Designing a minibinder against threonylcarbamoyl-AMP synthase

Our target was threonylcarbamoyl-AMP synthase, an enzyme that makes an intermediate in tRNA modification. The site combined hydrophobic strand residues with charged and polar groups on the strands and neighboring loops.

The target sequence was: MSPARPCKGLRAAVAASVGLSEGPTGSARSGRLLRPPSPAPAAPGARLLRLPGSGAVRAASPERVGWTEALRAAVAELRAGAVVAVPTDTLYGLACSASCSAALDAVYRLKGRSEAKPLAVCLGRVADVYRYCHVRVPEGLLKDLLPGPVTLVMERSEELNKDLNPFTPLVGIRIPDHTFMQDLAQMFGGPLALTSANLSSQASSLNVEEFQDLWPELSLVIDGGPIGNGQSPECRLGSTVIDLSVPGKFDIIRPGCALESSTAVLQQKYGLLPSHGSCL

The starting binder, a helical protein of 93 residues, was: PIDILKRFLKYLKKRYGGKNEYFDYKIEKYEELIEKIENGEHFSEEYKEDIRQFITLLLFYLDDQDDFNEDDEDEEEFEKEFVEFIKYLQSLL

Backbone model:
Amino acid sequence: MSPARPCKGLRAAVAASVGLSEGPTGSARSGRLLRPPSPAPAAPGARLLRLPGSGAVRAASPERVGWTEALRAAVAELRAGAVVAVPTDTLYGLACSASCSAALDAVYRLKGRSEAKPLAVCLGRVADVYRYCHVRVPEGLLKDLLPGPVTLVMERSEELNKDLNPFTPLVGIRIPDHTFMQDLAQMFGGPLALTSANLSSQASSLNVEEFQDLWPELSLVIDGGPIGNGQSPECRLGSTVIDLSVPGKFDIIRPGCALESSTAVLQQKYGLLPSHGSCL
Amino acid sequence: PIDILKRFLKYLKKRYGGKNEYFDYKIEKYEELIEKIENGEHFSEEYKEDIRQFITLLLFYLDDQDDFNEDDEDEEEFEKEFVEFIKYLQSLL
């Protein structure tokens, strides 16, 4: 019997006026719009909102309004308990309110994901980590790694929804180095559950077209353009996952794209010891 | 349940083996852990910590890139067994 944690904002029915930002983003893809099926009055597919360029505010253009409109649309869907596709610094992700148990269930069904696999939690600021985690490292270490392409595994606090990852006392924390995601998490004002935008067992996605098969299951897709912008294909490695739950120690769970830089911070600056093996 | 652990370690060796000394050491450590489990060895507090870390690896490694089943088959079966083998490891604590 699942806990009856009602999703706040499930009745948010204002989305039709919010998601109609049709203007081109001004990116190299501005002439190619991803179009849903011809709108039937009853049930169009996911709404696609394109962010201005690389997410940076451009001088005096409609894309600046499109940024704020995209944020408001995404916050409205998240508060309604919907699942939204979002860009991050590493891969495209699926986000929902971590406080909405029905939304969590929807993510697992949508991905075909094993219920034993945790979802990460995206937060807006380092200060929020202390609310949702028992932090066993100096604050400076968190600020050196976050925002960034890392997932920090720590012991959860009682503030997190008990239906989130109920099989472990640990949670993976993200503050992506992506301005839209930081703004979204801050504007939403609560923890967001986050996972990669792909079906379980399929490759991770660096652009919205790579998970187009998922769009009918989503209320909103935020198109931030290709992730990596001229970077090597190694961007598909995803975040570097680091276990920081044991005082004085670290373990690299998954190497990811920030392995070398994060290891240097952990060992050389803060003197943490690897949980396995000798000091390198 | 031991067979699932062996399959997962074989996957990690294919992906990371010989590429980084830290991960080579981790893989060898988990192989030793499996042998100790098979031999029915008593679990000191040191081994329980290794089991906890292995559980953490299993939970958090497969978050956003779970394409480790190279031959397509048995991926659904592996995912169905995933919960059972995590529970098995937890029972050793």
């Amino acid at each position: 019997m699942s806990p009856a944690r009602p999703c706040k904002g499930l009745r948010a029915a204002v989305a039709a006026s919010v998601g109609l930002s049709e203007g081109p983003t001004g990116s190299a893809r501005s002439g190619r719009l991803l179009r849903p099926p011809s709108p039937a009055p009853a049930a169009p597919g996911a709404r696609l909102l394109r962010l201005p360029g690389s997410g940076a505010v451009r001088a005096a253009s409609p894309e600046r309004v499109g940024w704020t409109e995209a944020l408001r649309a995404a916050v409205a869907e998240l508060r309604a308990g919907a699942v939204v596709a979002v860009p991050t610094d590493t891969l495209y992700g699926l986000a929902c309110s971590a406080s909405c148990s029905a939304a969590l269930d929807a993510v697992y069904r949508l991905k075909g994901r094993s219920e034993a696999k945790p979802l990460a939690v995206c937060l807006g600021r380092v200060a929020d980590v202390y609310r949702y985690c028992h932090v066993r490292v100096p604050e400076g270490l968190l600020k050196d790694l976050l925002p960034g392409p890392v997932t920090l595994v720590m012991e959860r606090s009682e503030e997190l929804n008990k239906d989130l990852n109920p099989f472990t006392p640990l949670v993976g924390i993200r503050i992506p180095d992506h301005t839209f995601m930081q703004d979204l998490a801050q504007m939403f004002g609560g923890p967001l559950a986050l996972t990669s935008a792909n079906l379980s067992s399929q490759a991770s996605s660096l652009n919205v077209e790579e998970f187009q098969d998922l769009w009918p299951e989503l209320s909103l897709v935020i198109d931030g353009g290709p992730i990596g912008n001229g970077q090597s294909p190694e961007c598909r490695l995803g975040s570097t996952v680091i276990d920081l739950s044991v005082p004085g120690k670290f373990d690299i769970i998954r190497p990811g794209c920030a392995l070398e830089s994060s290891t240097a911070v952990l060992q050389q600056k803060y003197g943490l010891l690897p949980s396995h093996g000798s000091c390198l | 349940p031991i067979d699932i652990l062996k399959r997962f370690l074989k996957y990690l060796k294919k992906r990371y083996g010989g590429k980084n000394e830290y991960f080579d050491y981790k893989i060898e450590k988990y192989e030793e852990l499996i042998e100790k489990i098979e031999n029915g060895e008593h679990f000191s507090e040191e081994y329980k910590e290794d089991i906890r870390q292995f559980i953490t690896l299993l939970l958090f490694y497969l978050d956003d890139q779970d394409d480790f089943n190279e031959d397509d088959e048995d991926e659904e079966e592996f995912e169905k067994e995933f919960v059972e083998f995590i529970k098995y490891l937890q029972s050793l604590l």

The binder's second helix lay against target I252 and P255, its third reached from target I253 to P118, and its fourth met target A116 and K117. Every structure and every effect on binding came from computational prediction, not measurement. Each round mutated the baseline, meaning the best binder so far.

We began with Q53I/F60L, both in the third helix. Q53 hydrogen-bonded to target H276, and F60 sat against target P118, V153, L170 and V171. Predicted affinity decreased sharply. The binder shifted, I53 met target R11, and L60 reached target I253 but lost L170 and V171. Leucine may have been too small for that patch, although the lost hydrogen bond could also have mattered.

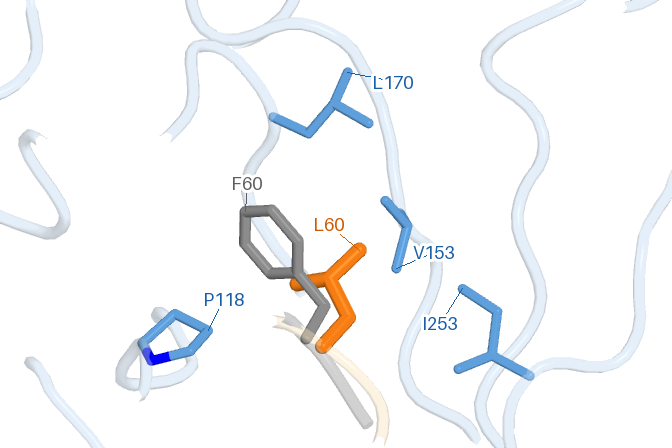
F60L with target P118, V153, L170 and I253, showing the old side chain in gray, the new one in orange and target residues in blue. Here and below, any dashes link polar atoms that lie close in one sampled model; the description keeps to bonds found in a majority of the models.

Round two tried L57K, at a third-helix leucine resting on target I253. This was computed to be strongly unfavorable. K57 kept that contact and formed a salt bridge with target D251, but the binder moved, and its K26 lost a hydrogen bond to the backbone of target I252. A second lysine near D251 may have disturbed the arrangement around K26.

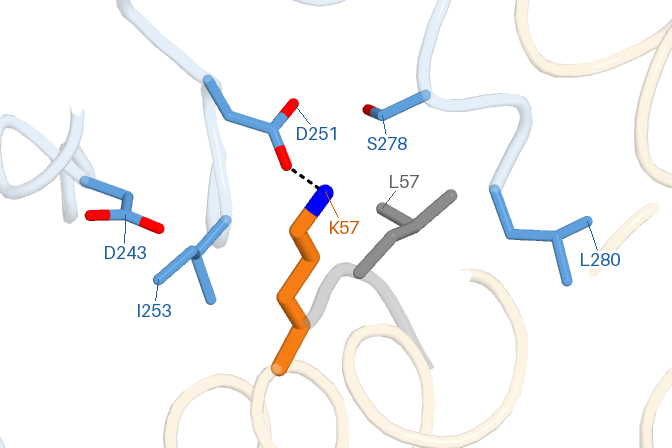
L57K with target D243, D251, I253, S278 and L280.

Next came Y25H/L57P. Y25, in the second helix, touched target H276 and G277, while L57 touched target I253. Predicted affinity decreased. H25 retained only H276, and P57 still met I253, but binder Q53, L59 and D63 each lost an interaction. Proline plausibly distorted the helix, though it was not tested alone.

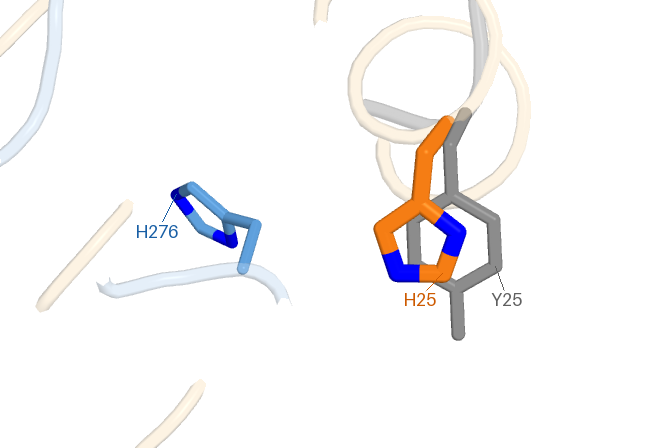
Y25H beside target H276.

Round four, Y25A, removed the same ring from beside target H276 and G277. Predicted affinity was essentially unchanged. A25 made no lasting contact, suggesting that the tyrosine contributed little. The starting design remained the baseline.

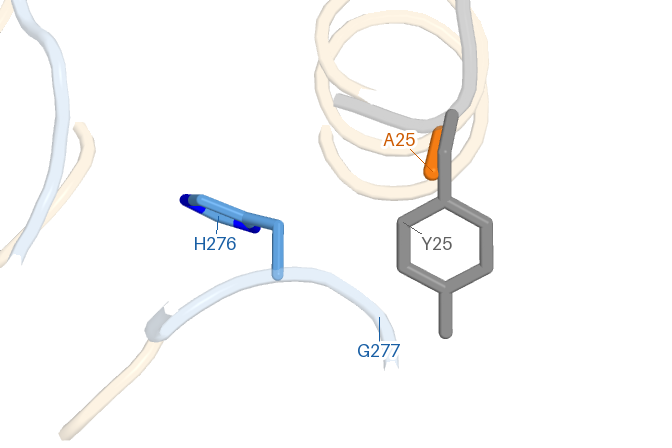
Y25A with target H276 and G277.

Round five made F23L in the second helix, where phenylalanine leaned on target I252 and P255. The mutation was computed to be unfavorable. L23 held neither contact, and in the shifted complex binder Y16 left target P255 and binder K26 lost its hydrogen bond. The short, branched leucine perhaps lacked the reach for this surface.

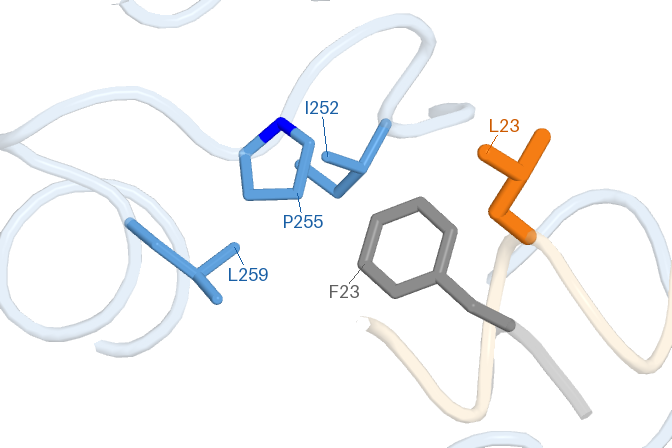
F23L with target I252, P255 and L259.

Round six, F23M/Q65D, changed that phenylalanine together with a loop glutamine that had no stable target partner. Predicted affinity increased, and this became the baseline. M23 kept target P255, while D65 grazed target R254. As the binder resettled, its Y22 gave up a hydrogen bond to target D251 and nestled against target F250, L259 and T263. Flexible methionine may have allowed that fit, and aspartate may have suited the nearby arginine, but their contributions were not separated.

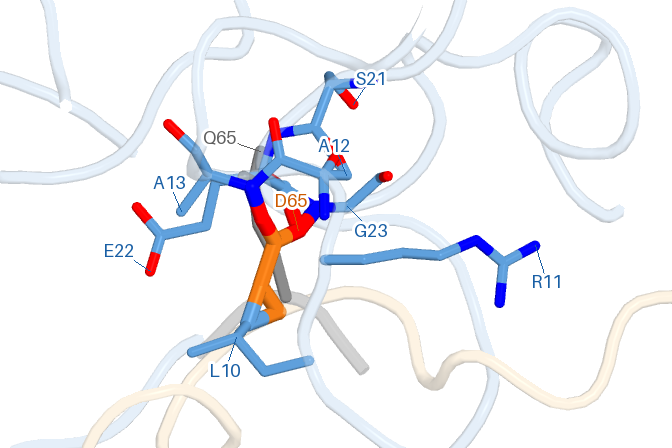
Q65D with target L10 to A13 and S21 to G23.

On that background, L57I revisited the leucine lying on target I253. The computed effect was neutral. I57 made only light contact with target D251 and I253, so a similar hydrophobic side chain was apparently tolerated. Leucine stayed.

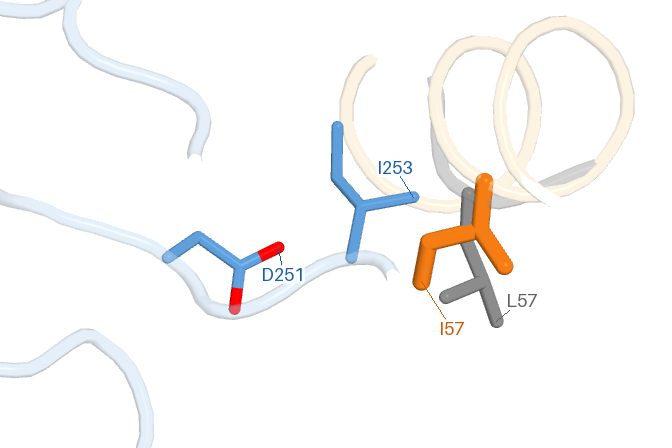
L57I with target D251 and I253.

Round eight was Y25A/Y61A. Y25 touched target H276, while Y61, just past the third helix, lay against target I253 and R254 and made a backbone hydrogen bond to R254. Predicted affinity hardly moved. A25 lost contact and A61 only brushed its two neighbors. Neither ring seemed essential, though the baseline kept both.

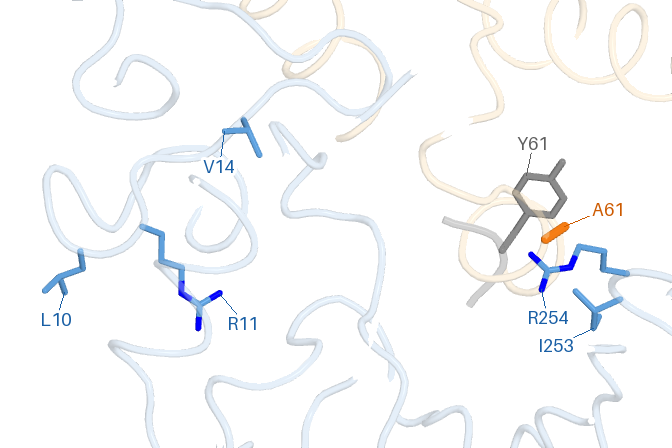
Y61A with target L10, R11, V14, I253 and R254.

In round nine, D65E lengthened the loop residue that grazed target R254. This was computed to make little difference and was not kept. E65 met target A203 instead, suggesting that the acid's exact placement mattered little.

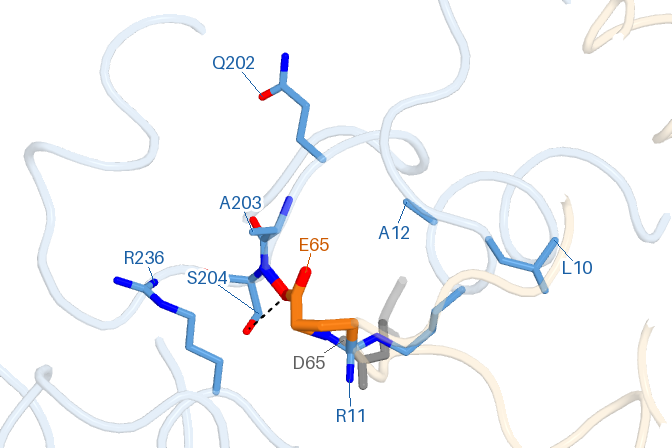
D65E with nearby target residues including Q202, A203 and S204.

Then came Q53M/D64S. Q53 hydrogen-bonded to target H276, and loop residue D64 formed a salt bridge with target R254. Predicted affinity stayed about level, and the baseline stood. M53 skimmed target D251, and S64 skimmed target S196, N198 and Q202. The polar links may have been dispensable, or offset by a new contact between binder T56 and target I253.

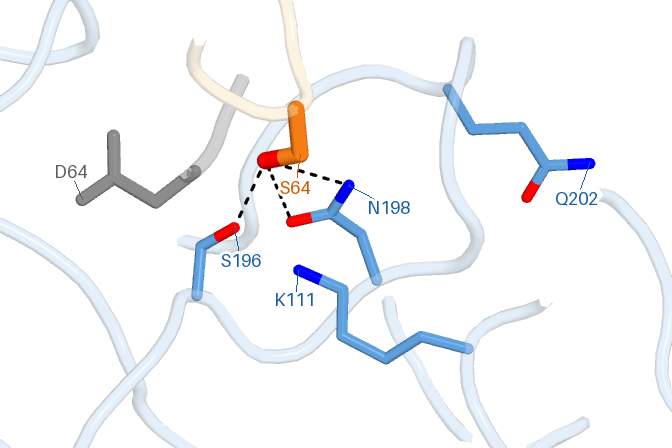
D64S with target K111, S196, N198 and Q202.

Round eleven, D72Q, neutralized a loop residue in faint contact with target R5. There was no appreciable change in predicted affinity, and aspartate stayed. Q72 found no steady partner, consistent with a peripheral position.

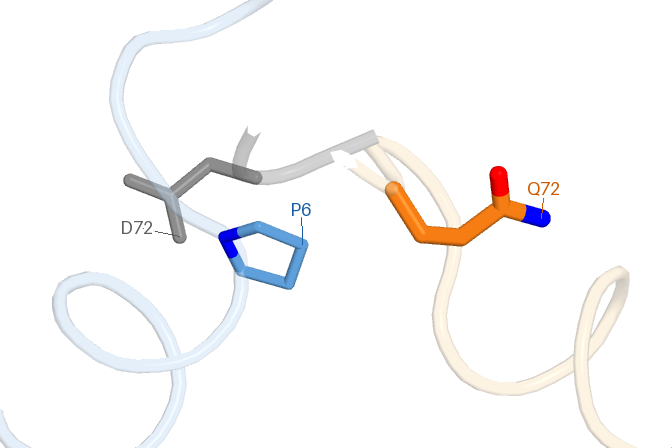
D72Q near target P6.

Round twelve, D64W/D65N, replaced both loop acids near target R254, the first salt-bridged to it and the second just within reach. The pair was computed to be neutral and was not carried forward. W64 brushed target K117, and N65 hydrogen-bonded to it. The loop seemed able to trade partners without needing these charges.

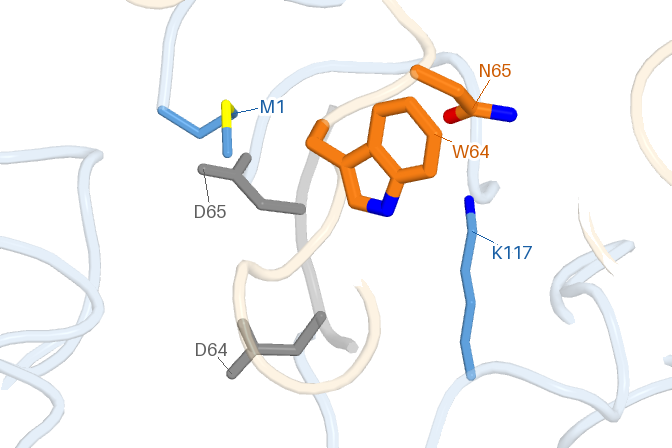
D64W/D65N with target M1 and K117.

Round thirteen made Y22L/K26I in the second helix. Y22 sat among target F250, I252, L259 and T263, while K26 paired with target D251 and hydrogen-bonded to the I252 backbone. Predicted affinity decreased steeply. L22 only grazed target I253, I26 had no stable contact, and binder Y16 and M23 both left target P255. The aromatic ring and the lysine probably anchored this side together, though their shares remained unknown.

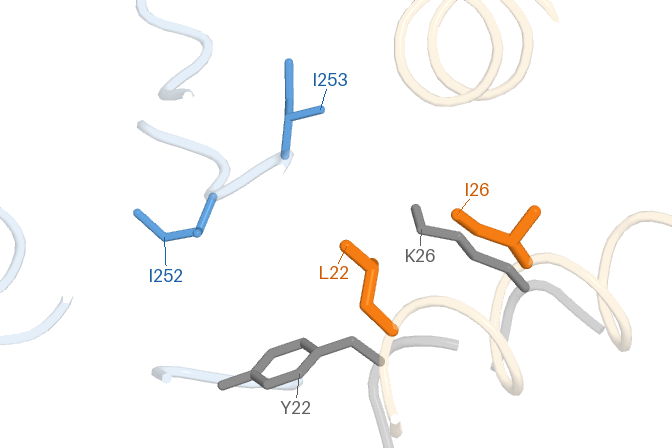
Y22L/K26I with target I252 and I253.

Round fourteen tried F78L, at a fourth-helix position without sustained target contact. Predicted affinity remained much the same, so phenylalanine stayed. L78 also sat off the interface, and contacts gained elsewhere, including binder E21 with target H276, brought no evident benefit.

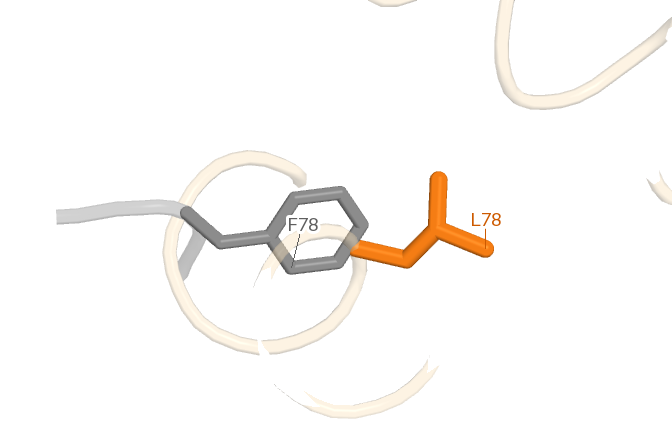
F78L, with no target residue close enough to be drawn.

In round fifteen, L62G removed the side chain of a loop residue whose backbone hydrogen-bonded to target K117. The mutation was computed to be favorable and joined the baseline. G62 only lightly touched target R113, K117 and R254, and binder D64 lost its salt bridge. The binder's fourth helix, however, gained contacts: E79 hydrogen-bonded to the backbone of target E115, F82 met target K117, and V83 met target F167. Glycine's small size and backbone freedom may have let that helix settle against the target.

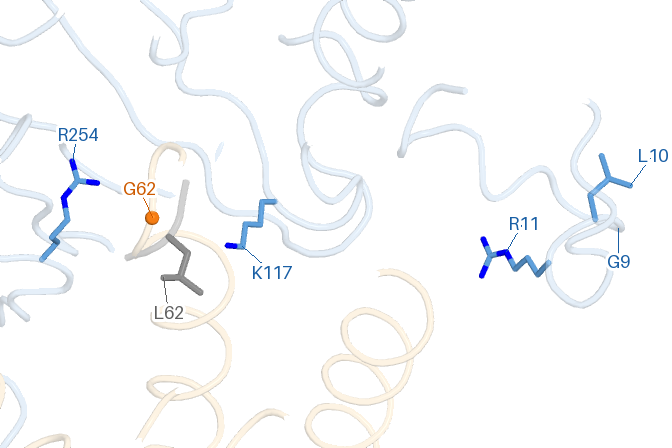
L62G with target G9, L10, R11, K117 and R254.

Round sixteen tried Y22K/Q53R. Y22 still occupied the patch around target F250 and L259, and Q53 now hydrogen-bonded to target S275. Predicted affinity decreased, and the pair was dropped. K22 turned to target V18, R53 lay against target G277 and S278, and binder Y16 and M23 lost target P255. A charge probably suited the largely hydrophobic patch poorly, although the arginine may have shared responsibility.

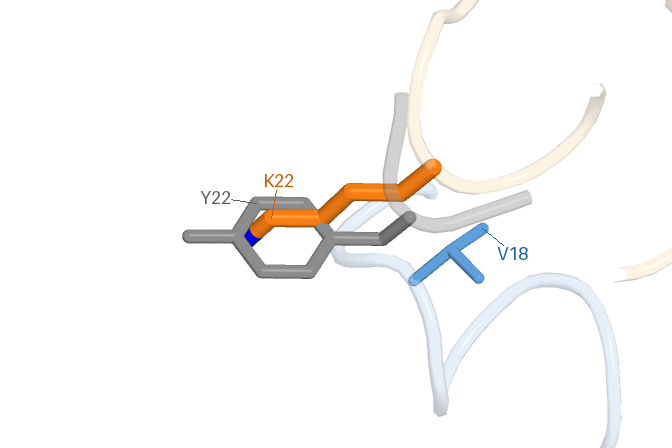
Y22K beside target V18.

The best design overall was therefore F23M/L62G/Q65D, with a large increase in predicted affinity over the start and a confidently modelled interface. Its sequence was: PIDILKRFLKYLKKRYGGKNEYMDYKIEKYEELIEKIENGEHFSEEYKEDIRQFITLLLFYGDDDDDFNEDDEDEEEFEKEFVEFIKYLQSLL

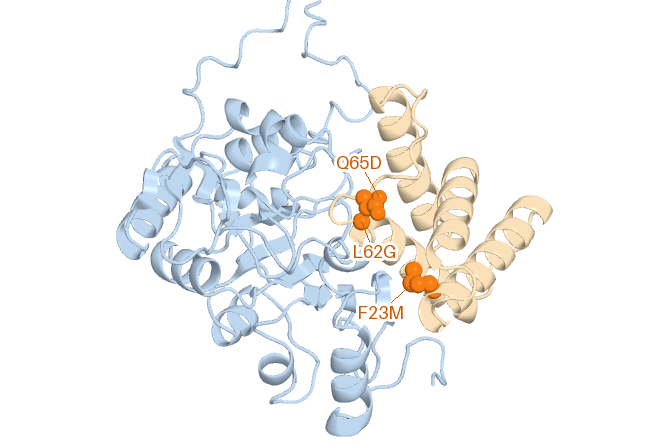
The whole final complex, with the target in pale blue, the binder in pale orange and the changes F23M/L62G/Q65D as orange spheres.

So what did this target want? On one side, the predictions favored an aromatic residue at binder position 22 against target F250, I252, L259 and T263, a lysine at 26 for target D251 and the I252 backbone, and a hydrophobic side chain at 23 able to reach target P255. In the middle, they favored leucine or isoleucine at binder position 57 over target I253, and phenylalanine at 60 against target P118, V153, L170 and V171. The evidence for positions 22, 26 and 60 came only from paired mutations. On the other side, they favored glycine at binder position 62, with the fourth helix lying along the target loops around K117 and F167.

Binder positions 25, 61, 64, 65, 72 and 78 tolerated substitution. The predictions argued against leucine at 23 and lysine at 57, and, with less certainty about the individual cause, against proline at 57 or giving up Y22, K26 or F60.